Q: What is the target, and where is its site?

A: It is a bacterial DUF35 domain-containing protein. The site spans several strands and neighbouring loops, mixing hydrophobic side chains with a few positive charges.

Q: The target sequence is: MTEETPRKRMPVLPGLVHEAGGPDEKPYLIGSKCKICGRVSFPKAYVCSVCMNEDSMEEIPLSTKGTIDTFTVVKVAPLGFKAPYIQGFVNLPEGPRIFTLFTGCDPLNHNLKDGAEVELVVEKVREDENGNDLVGYKFRPTGK

The starting design, a helical minibinder, is: NREYSAAERAEMTAQLKLLLRNFARDNGITLSESDFDEMAEENQKMFSSSPGKFDPFEMRAAMMKSIIKYARRQ

The two are predicted to dock like this:
């Protein structure tokens, strides 16, 4: 007699986030750093855009805090995806600008500002056709 | 049943062009405005014809594929 499988957490896209393996571990974004020039990229790059070298890239964990570069409220979204939501870009200390969704505030009544401090959150974005949670990264204001 | 109005399609296309420019720039890829116009229209049609298939992360992935395709034509 087979029982129903518990719902699983699955990445919405593979290779972007290292999820915490337990309560004492924090999740982080997986970037790449060129061993030759030091350029940091996200999503991870397989070729350094400065050196044009395929063998110089190493995976690194990225900082979990950054600052808002720019954002917009999306009010018209593809059918089946719920609008409104806030998306934009975050500057991380390592240099890369991260495309992200913003959470932790009301898309229609928020006080986000360019330059505000935000922190990484890893949470459900949607469900797949089997009812599994598809998980992605977002950033939320820290209140500082 | 609901189709996007011309104004809604224009808004979606404008948002997609903005994202495409940002993604191309951040990856060191130079493309023409007509390339971005073509990509935005193609992406808008693809996302609109596949209800429930594209969240913003999947949209970004699809847009990056378009950018790479157009860059290889250069």
């Amino acid at each position: 007699m087979t029982e129903e499988t518990p719902r699983k957490r699955m990445p919405v896209l593979p290779g972007l986030v290292h999820e915490a393996g337990g309560p004492d571990e924090k999740p982080y974004l997986i970037g790449s750093k060129c061993k030759i020039c030091g350029r940091v990229s996200f999503p991870k790059a397989y070729v350094c855009s400065v050196c044009m070298n395929e063998d110089s890239m190493e995976e690194i964990p990225l900082s979990t805090k950054g600052t808002i570069d720019t954002f917009t409220v999306v009010k018209v979204a593809p059918l089946g995806f719920k609008a409104p939501y806030i998306q934009g870009f975050v500057n991380l200390p390592e240099g890369p600008r991260i495309f992200t969704l913003f959470t932790g505030c009301d898309p229609l009544n928020h006080n986000l500002k360019d330059g505000a401090e935000v922190e990484l959150v890893v949470e459900k974005v949607r469900e797949d056709e089997n009812g599994n949670d598809l998980v992605g990264y977002k950033f939320r204001p820290t209140g500082k | 049943n609901r189709e996007y109005s011309a104004a809604e399609r224009a808004e979606m296309t404008a948002q997609l062009k903005l994202l495409l420019r940002n993604f191309a720039r951040d990856n060191g890829i130079t493309l023409s405005e007509s390339d971005f116009d073509e990509m935005a229209e193609e992406n808008q049609k693809m996302f609109s014809s596949s209800p429930g298939k594209f969240d913003p992360f999947e949209m970004r992935a699809a847009m990056m594929k378009s950018i790479i395709k157009y860059a290889r034509r250069q």

How are the trials judged?

A: Each is compared with the parent sequence, the best design so far. All structures and binding changes are computed, with no measurement to confirm them.

Q: Does Glu8Met + Phe57Val strengthen or weaken the complex?

A: It is predicted to do neither. Met8, in the binder's first helix, keeps glutamate's contact with target Val76. In the third helix, Phe57 reaches target Val12, Leu13, Leu101, Val125 and Tyr137, while the smaller valine reaches only Tyr137. Binder Glu58 moves against Val12 and Leu13, perhaps compensating.

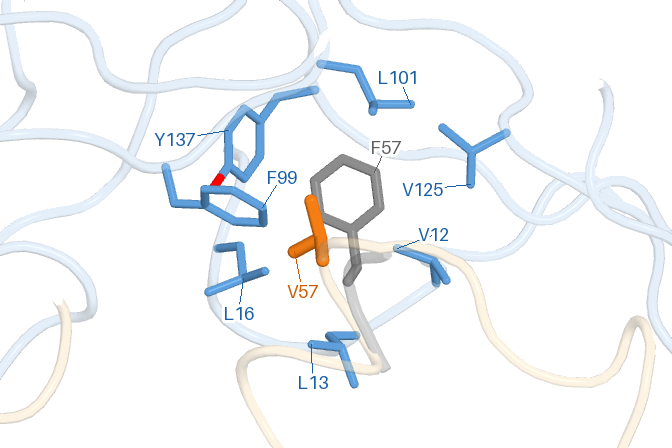
Phe57Val near target Leu101, Val125 and Tyr137, with the old side chain gray, the new one orange and target residues blue. These views use one predicted model apiece and draw its polar contacts as dashes; some don't hold up in repeat predictions, and the text doesn't count them.

Q: Briefly: Glu11Asn + Arg60Lys and binding?

A: No predicted effect. Asn11, in the first helix, nearly loses glutamate's contact with target Val76. Lys60, in the third, keeps target Phe99 but gives up Pro43, suggesting that contact is dispensable.

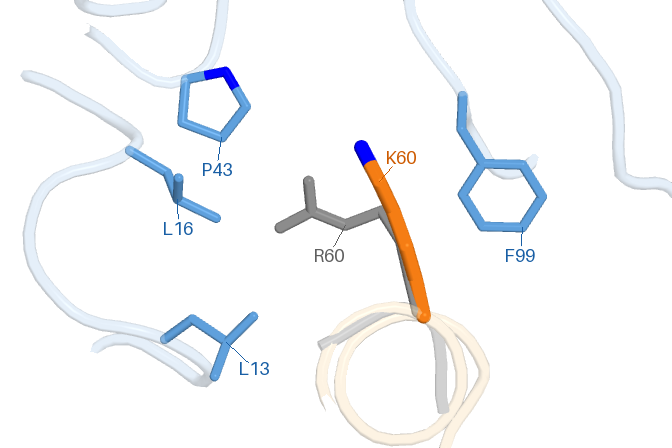
Arg60Lys near target Pro43 and Phe99.

Q: Does the Leu19Phe + Phe57Met variant hold the target more tightly?

A: Seemingly not; its predicted grip loosens greatly. In the parent, first-helix Leu19 lies against target Phe89, and Phe57 fills a hydrophobic patch. Neither replacement can be placed reliably, so contacts cannot explain the loss or assign blame.

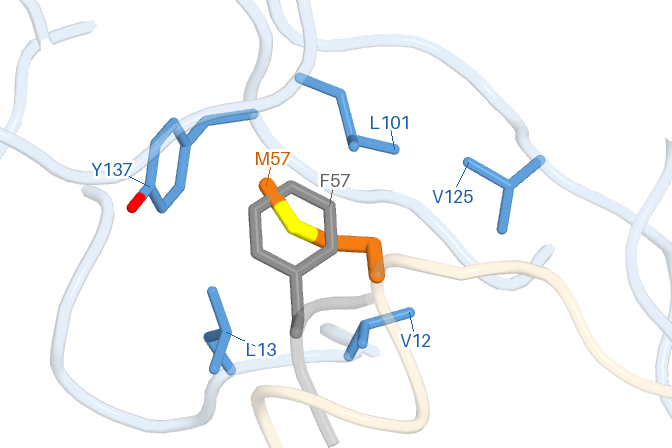
Phe57Met near target Leu101, Val125 and Tyr137.

Q: Does Phe23Trp strengthen or weaken the complex?

A: It weakens it in the prediction. Both rings meet target Phe89 and Phe99 from the first helix, but binder Asp55 loses target Val125. The bulkier tryptophan may shift how the binder sits.

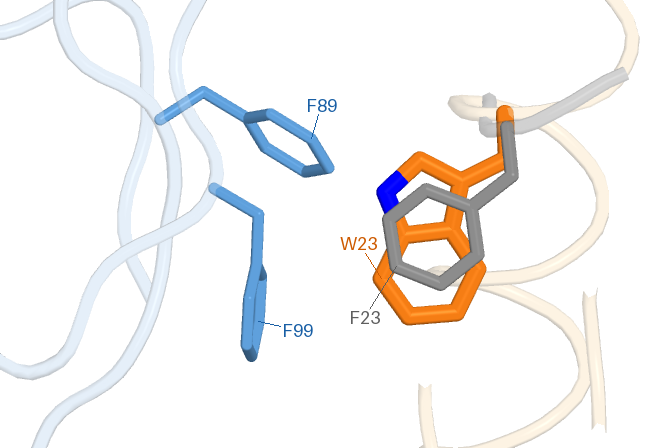
Phe23Trp beside target Phe89 and Phe99.

Q: Briefly: Arg25Trp + Met59Phe and binding?

A: Predicted binding is impaired. Trp25, in the first helix, removes a positive charge near target Arg97 but hardly reaches that residue. In the third helix, Phe59 trades methionine's contact with target Pro78 for Phe81. Binder Asp55 and Pro56 lose contacts, possibly through crowding, though either substitution could be responsible.

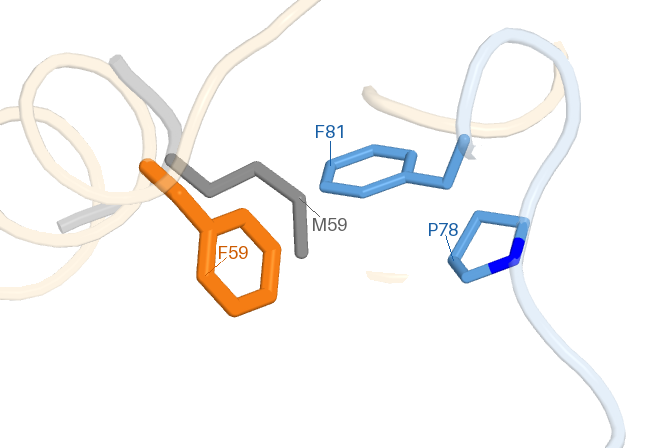
Met59Phe near target Pro78 and Phe81.

Q: Does the Asp26Asn variant hold on more tightly?

A: Seemingly not; its modelled grip stays similar. This first-helix position exchanges a salt bridge to target Arg97 for hydrogen bonds with Arg97's side chain and backbone, and with target Arg39. A neutral amide apparently serves as well as the charge.

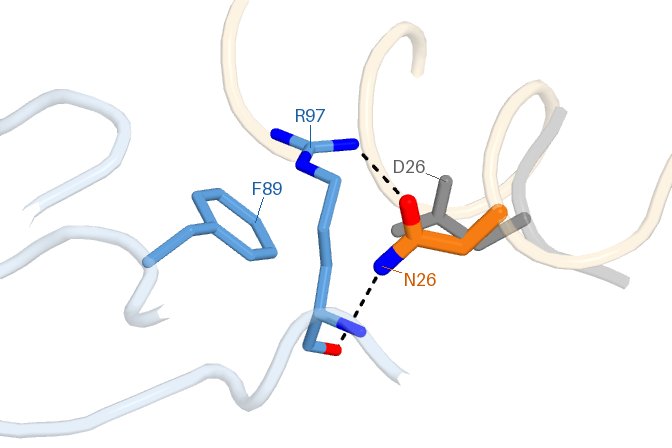
Asp26Asn near target Phe89 and Arg97.

Q: Does Arg60Glu strengthen or weaken the complex?

A: Neither, by the prediction. Like lysine, glutamate keeps target Phe99 and loses Pro43. The side chain's carbon stretch probably matters more here than its charge.

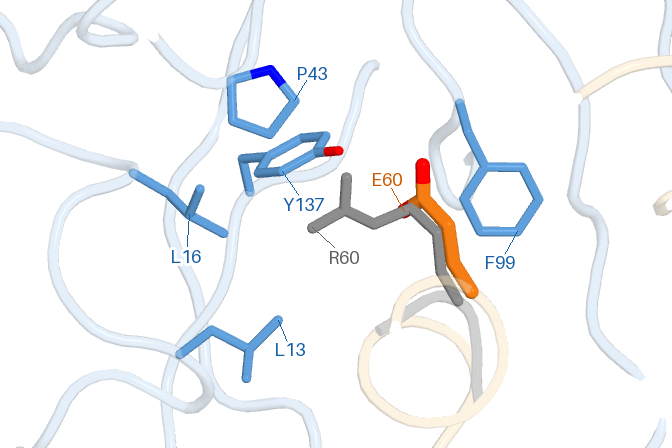
Arg60Glu near target Pro43 and Phe99.

Q: Briefly: Asp26Glu + Pro51Phe and binding?

A: Predicted binding is greatly impaired. Glu26 preserves the salt bridge to target Arg97. In the binder's loop, Pro51 rests on target Leu79, whereas phenylalanine only grazes Gly80, and binder Gly52 loses its backbone hydrogen bond to Leu79. A distorted loop is plausible, but neither substitution is tried alone.

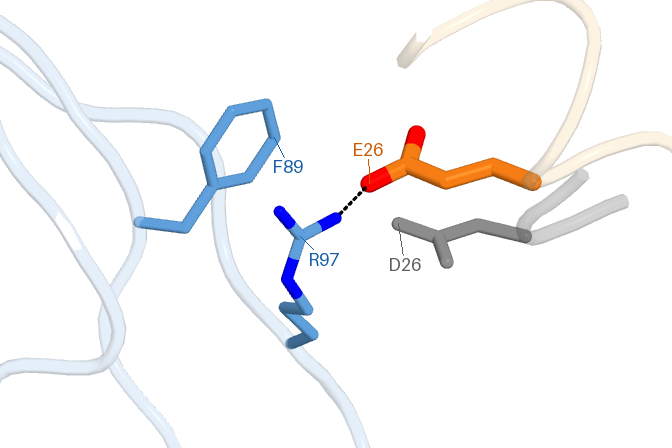
Asp26Glu near target Phe89 and Arg97.

Q: Does the Arg25Gln variant hold on more tightly?

A: Seemingly not; the computed grip is similar. Glutamine removes the like charge beside target Arg97 and makes no lasting contact, so that repulsion probably costs little.

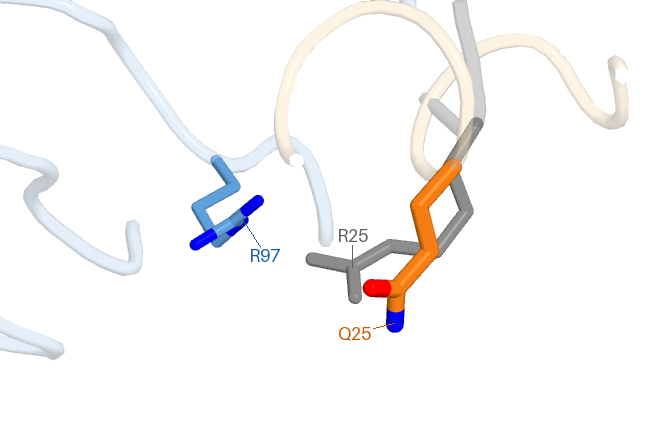
Arg25Gln near target Arg97.

Q: Does Pro56Lys strengthen or weaken the complex?

A: It is expected to do neither. At the start of the third helix, lysine keeps proline's contacts with target Phe81, Tyr85 and Leu101, adds Phe99, and hydrogen-bonds to Tyr85 and Gln87. Losses nearby, including binder Gly52's bond to target Leu79, may cancel the gains.

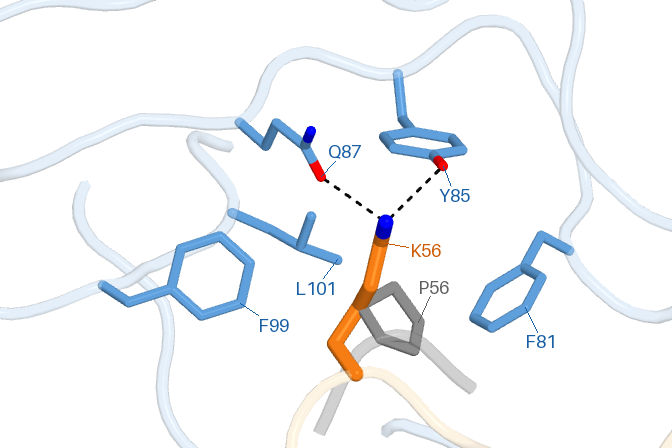
Pro56Lys among target Phe81, Tyr85, Gln87, Phe99 and Leu101.

Q: Briefly: Glu11Phe + Leu19Met and binding?

A: The prediction says it is impaired. Phe11 loses glutamate's contact with target Val76 and finds no other partner, while Met19 shifts from target Phe89 to Phe99. Both variants replacing Leu19 fare worse, hinting that leucine fits well, though each carries another substitution.

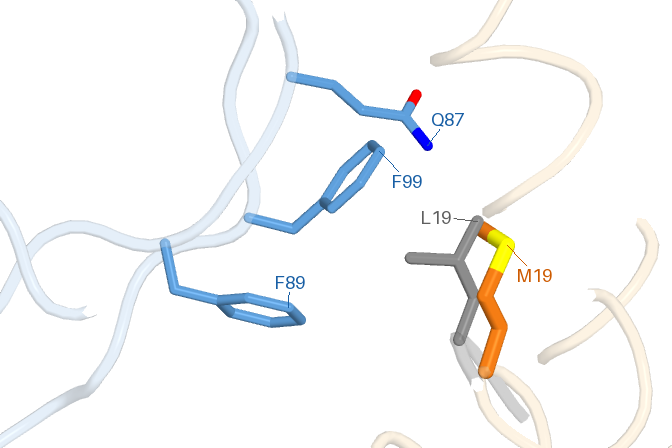
Leu19Met near target Gln87, Phe89 and Phe99.

Q: Does the Phe23Leu variant hold on more tightly?

A: Seemingly not; its predicted grip stays similar. Leucine keeps target Phe89 but falls short of Phe99. This position appears to tolerate shrinking better than enlargement. The starting design remains the parent.

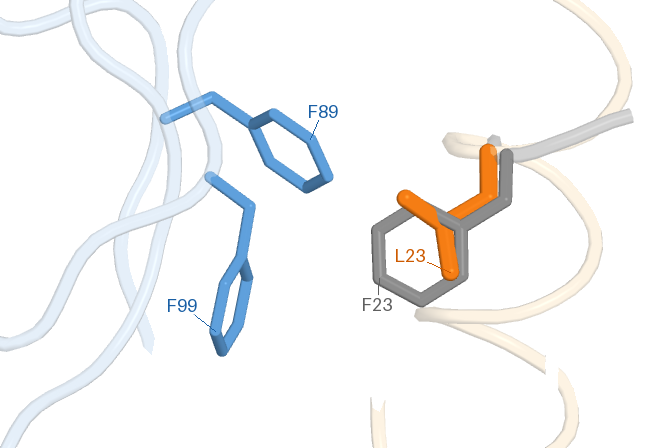
Phe23Leu beside target Phe89 and Phe99.

Q: Does Phe23Leu + Phe57Tyr strengthen or weaken the complex?

A: It is predicted to strengthen it, and both enter the parent sequence. Leu23 again touches only target Phe89. Tyr57 keeps most of phenylalanine's hydrophobic contacts, trades target Leu13 for Phe99, and adds hydrogen bonds to the backbone of target Leu101 and Tyr137. Since Phe23Leu alone changes little, the gain probably comes from tyrosine, whose hydroxyl can satisfy backbone groups beside the ring's hydrophobic seat.

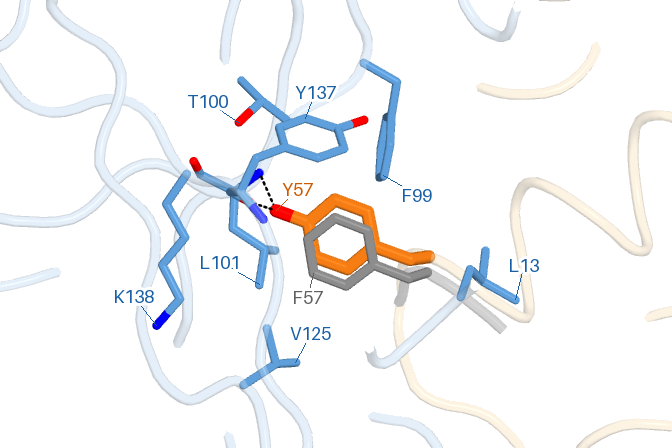
Phe57Tyr among target Phe99, Leu101, Val125 and Tyr137.

Q: Briefly: Asp26Asn + Asp55Ser and binding?

A: Predicted binding improves, and both are carried forward. Asn26 replaces the salt bridge to target Arg97 with a hydrogen bond to its backbone. In the loop, Ser55 keeps target Phe81 but gives up aspartate's Val125 contact and Arg126 salt bridge, while binder Gly52 gains a hydrogen bond to Arg126. Asp26Asn makes little difference on the earlier parent, which points tentatively to serine, perhaps easier to accommodate beside hydrophobic residues.

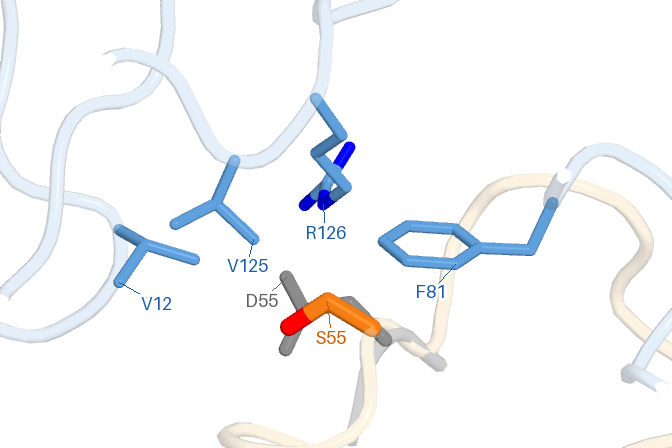
Asp55Ser near target Phe81, Val125 and Arg126.

Q: Does the Ser50Gly variant hold on more tightly?

A: Seemingly yes, in the prediction, and it becomes the parent. Ser50 has no lasting target contact, and glycine only brushes target Leu79, but the surrounding loop rearranges. Binder Pro51 and Gly52 release Leu79, binder Phe47 gains a backbone hydrogen bond to it, and binder Lys53 meets target Gly80. Glycine's flexibility may permit a better-fitting loop.

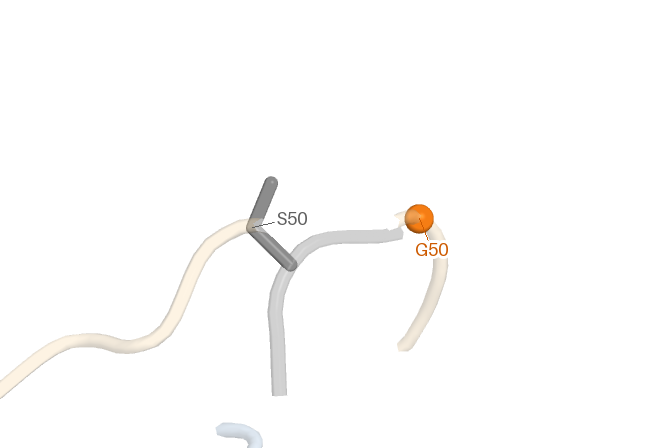
Ser50Gly, with no target residue close enough to draw.

Q: Does Arg9Lys + Gly52Lys strengthen or weaken the complex?

A: Neither, as modelled, so the parent stays. Position 9, in the first helix, makes no lasting target contact with either side chain. Lys52 loses glycine's faint touch on target Leu79, and binder Phe54 loses its backbone bond there, apparently at little cost.

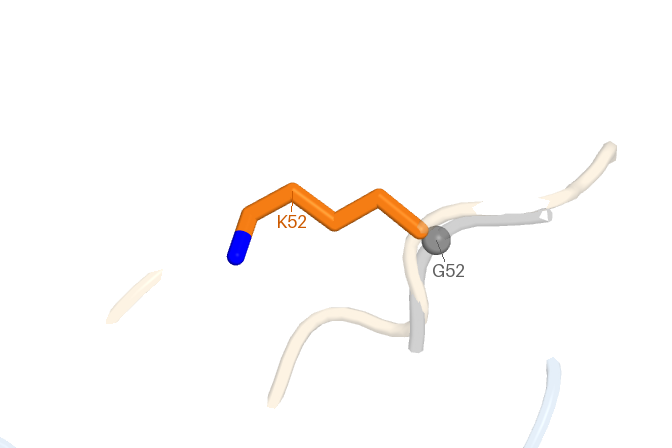
Gly52Lys, with no target residue close enough to draw.

Q: Briefly: Ser55Ala and binding?

A: Predicted binding is greatly impaired. Alanine touches target Phe81 and Arg126 just as serine does in this parent, yet binder Tyr57 loses target Thr100 and its hydrogen bond to Leu101's backbone. Serine's hydroxyl may steady the start of the third helix and so position the tyrosine, though the contacts do not show this directly.

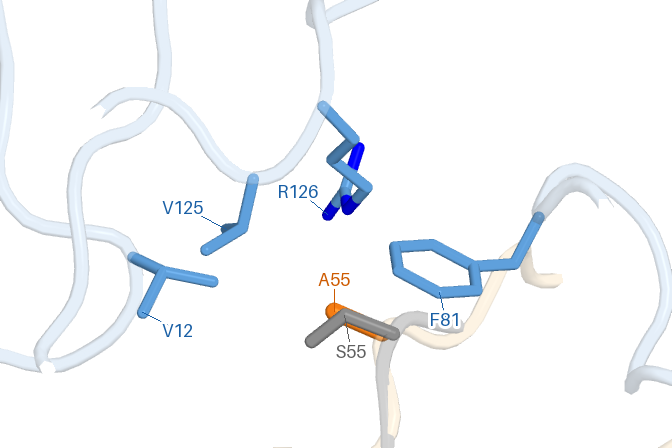
Ser55Ala near target Phe81, Val125 and Arg126.

Q: Which design is best overall?

A: The one carrying Phe23Leu + Asp26Asn + Ser50Gly + Asp55Ser + Phe57Tyr. It is predicted to bind far better than the start, with a confidently modelled interface.

Its sequence is: NREYSAAERAEMTAQLKLLLRNLARNNGITLSESDFDEMAEENQKMFSSGPGKFSPYEMRAAMMKSIIKYARRQ

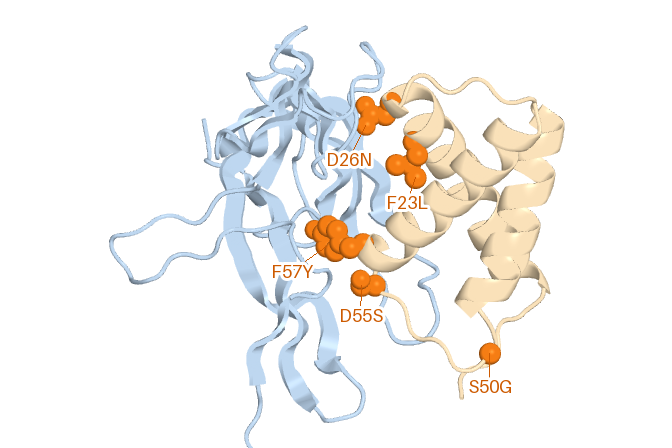
The whole final complex, with the target pale blue, the binder pale orange and side chains differing from the start as orange spheres.

Q: What does this target want from a binder?

A: The predictions favor tyrosine at binder position 57, its ring among target Phe99, Leu101, Val125 and Tyr137 and its hydroxyl within reach of their backbone. They favor serine at 55 and glycine at 50, in a loop that forms backbone hydrogen bonds with target Leu79. Against target Phe89, they favor moderate hydrophobic side chains, such as leucine at 19 and 23. Position 26 suits asparagine or aspartate facing target Arg97, while 25, 56 and 60 tolerate the single substitutions tried.

They argue against tryptophan at 23 and especially alanine at 55. Replacing Leu19, or placing large aromatics at 11, 25, 51 or 59, also looks risky, although that evidence comes only from paired substitutions.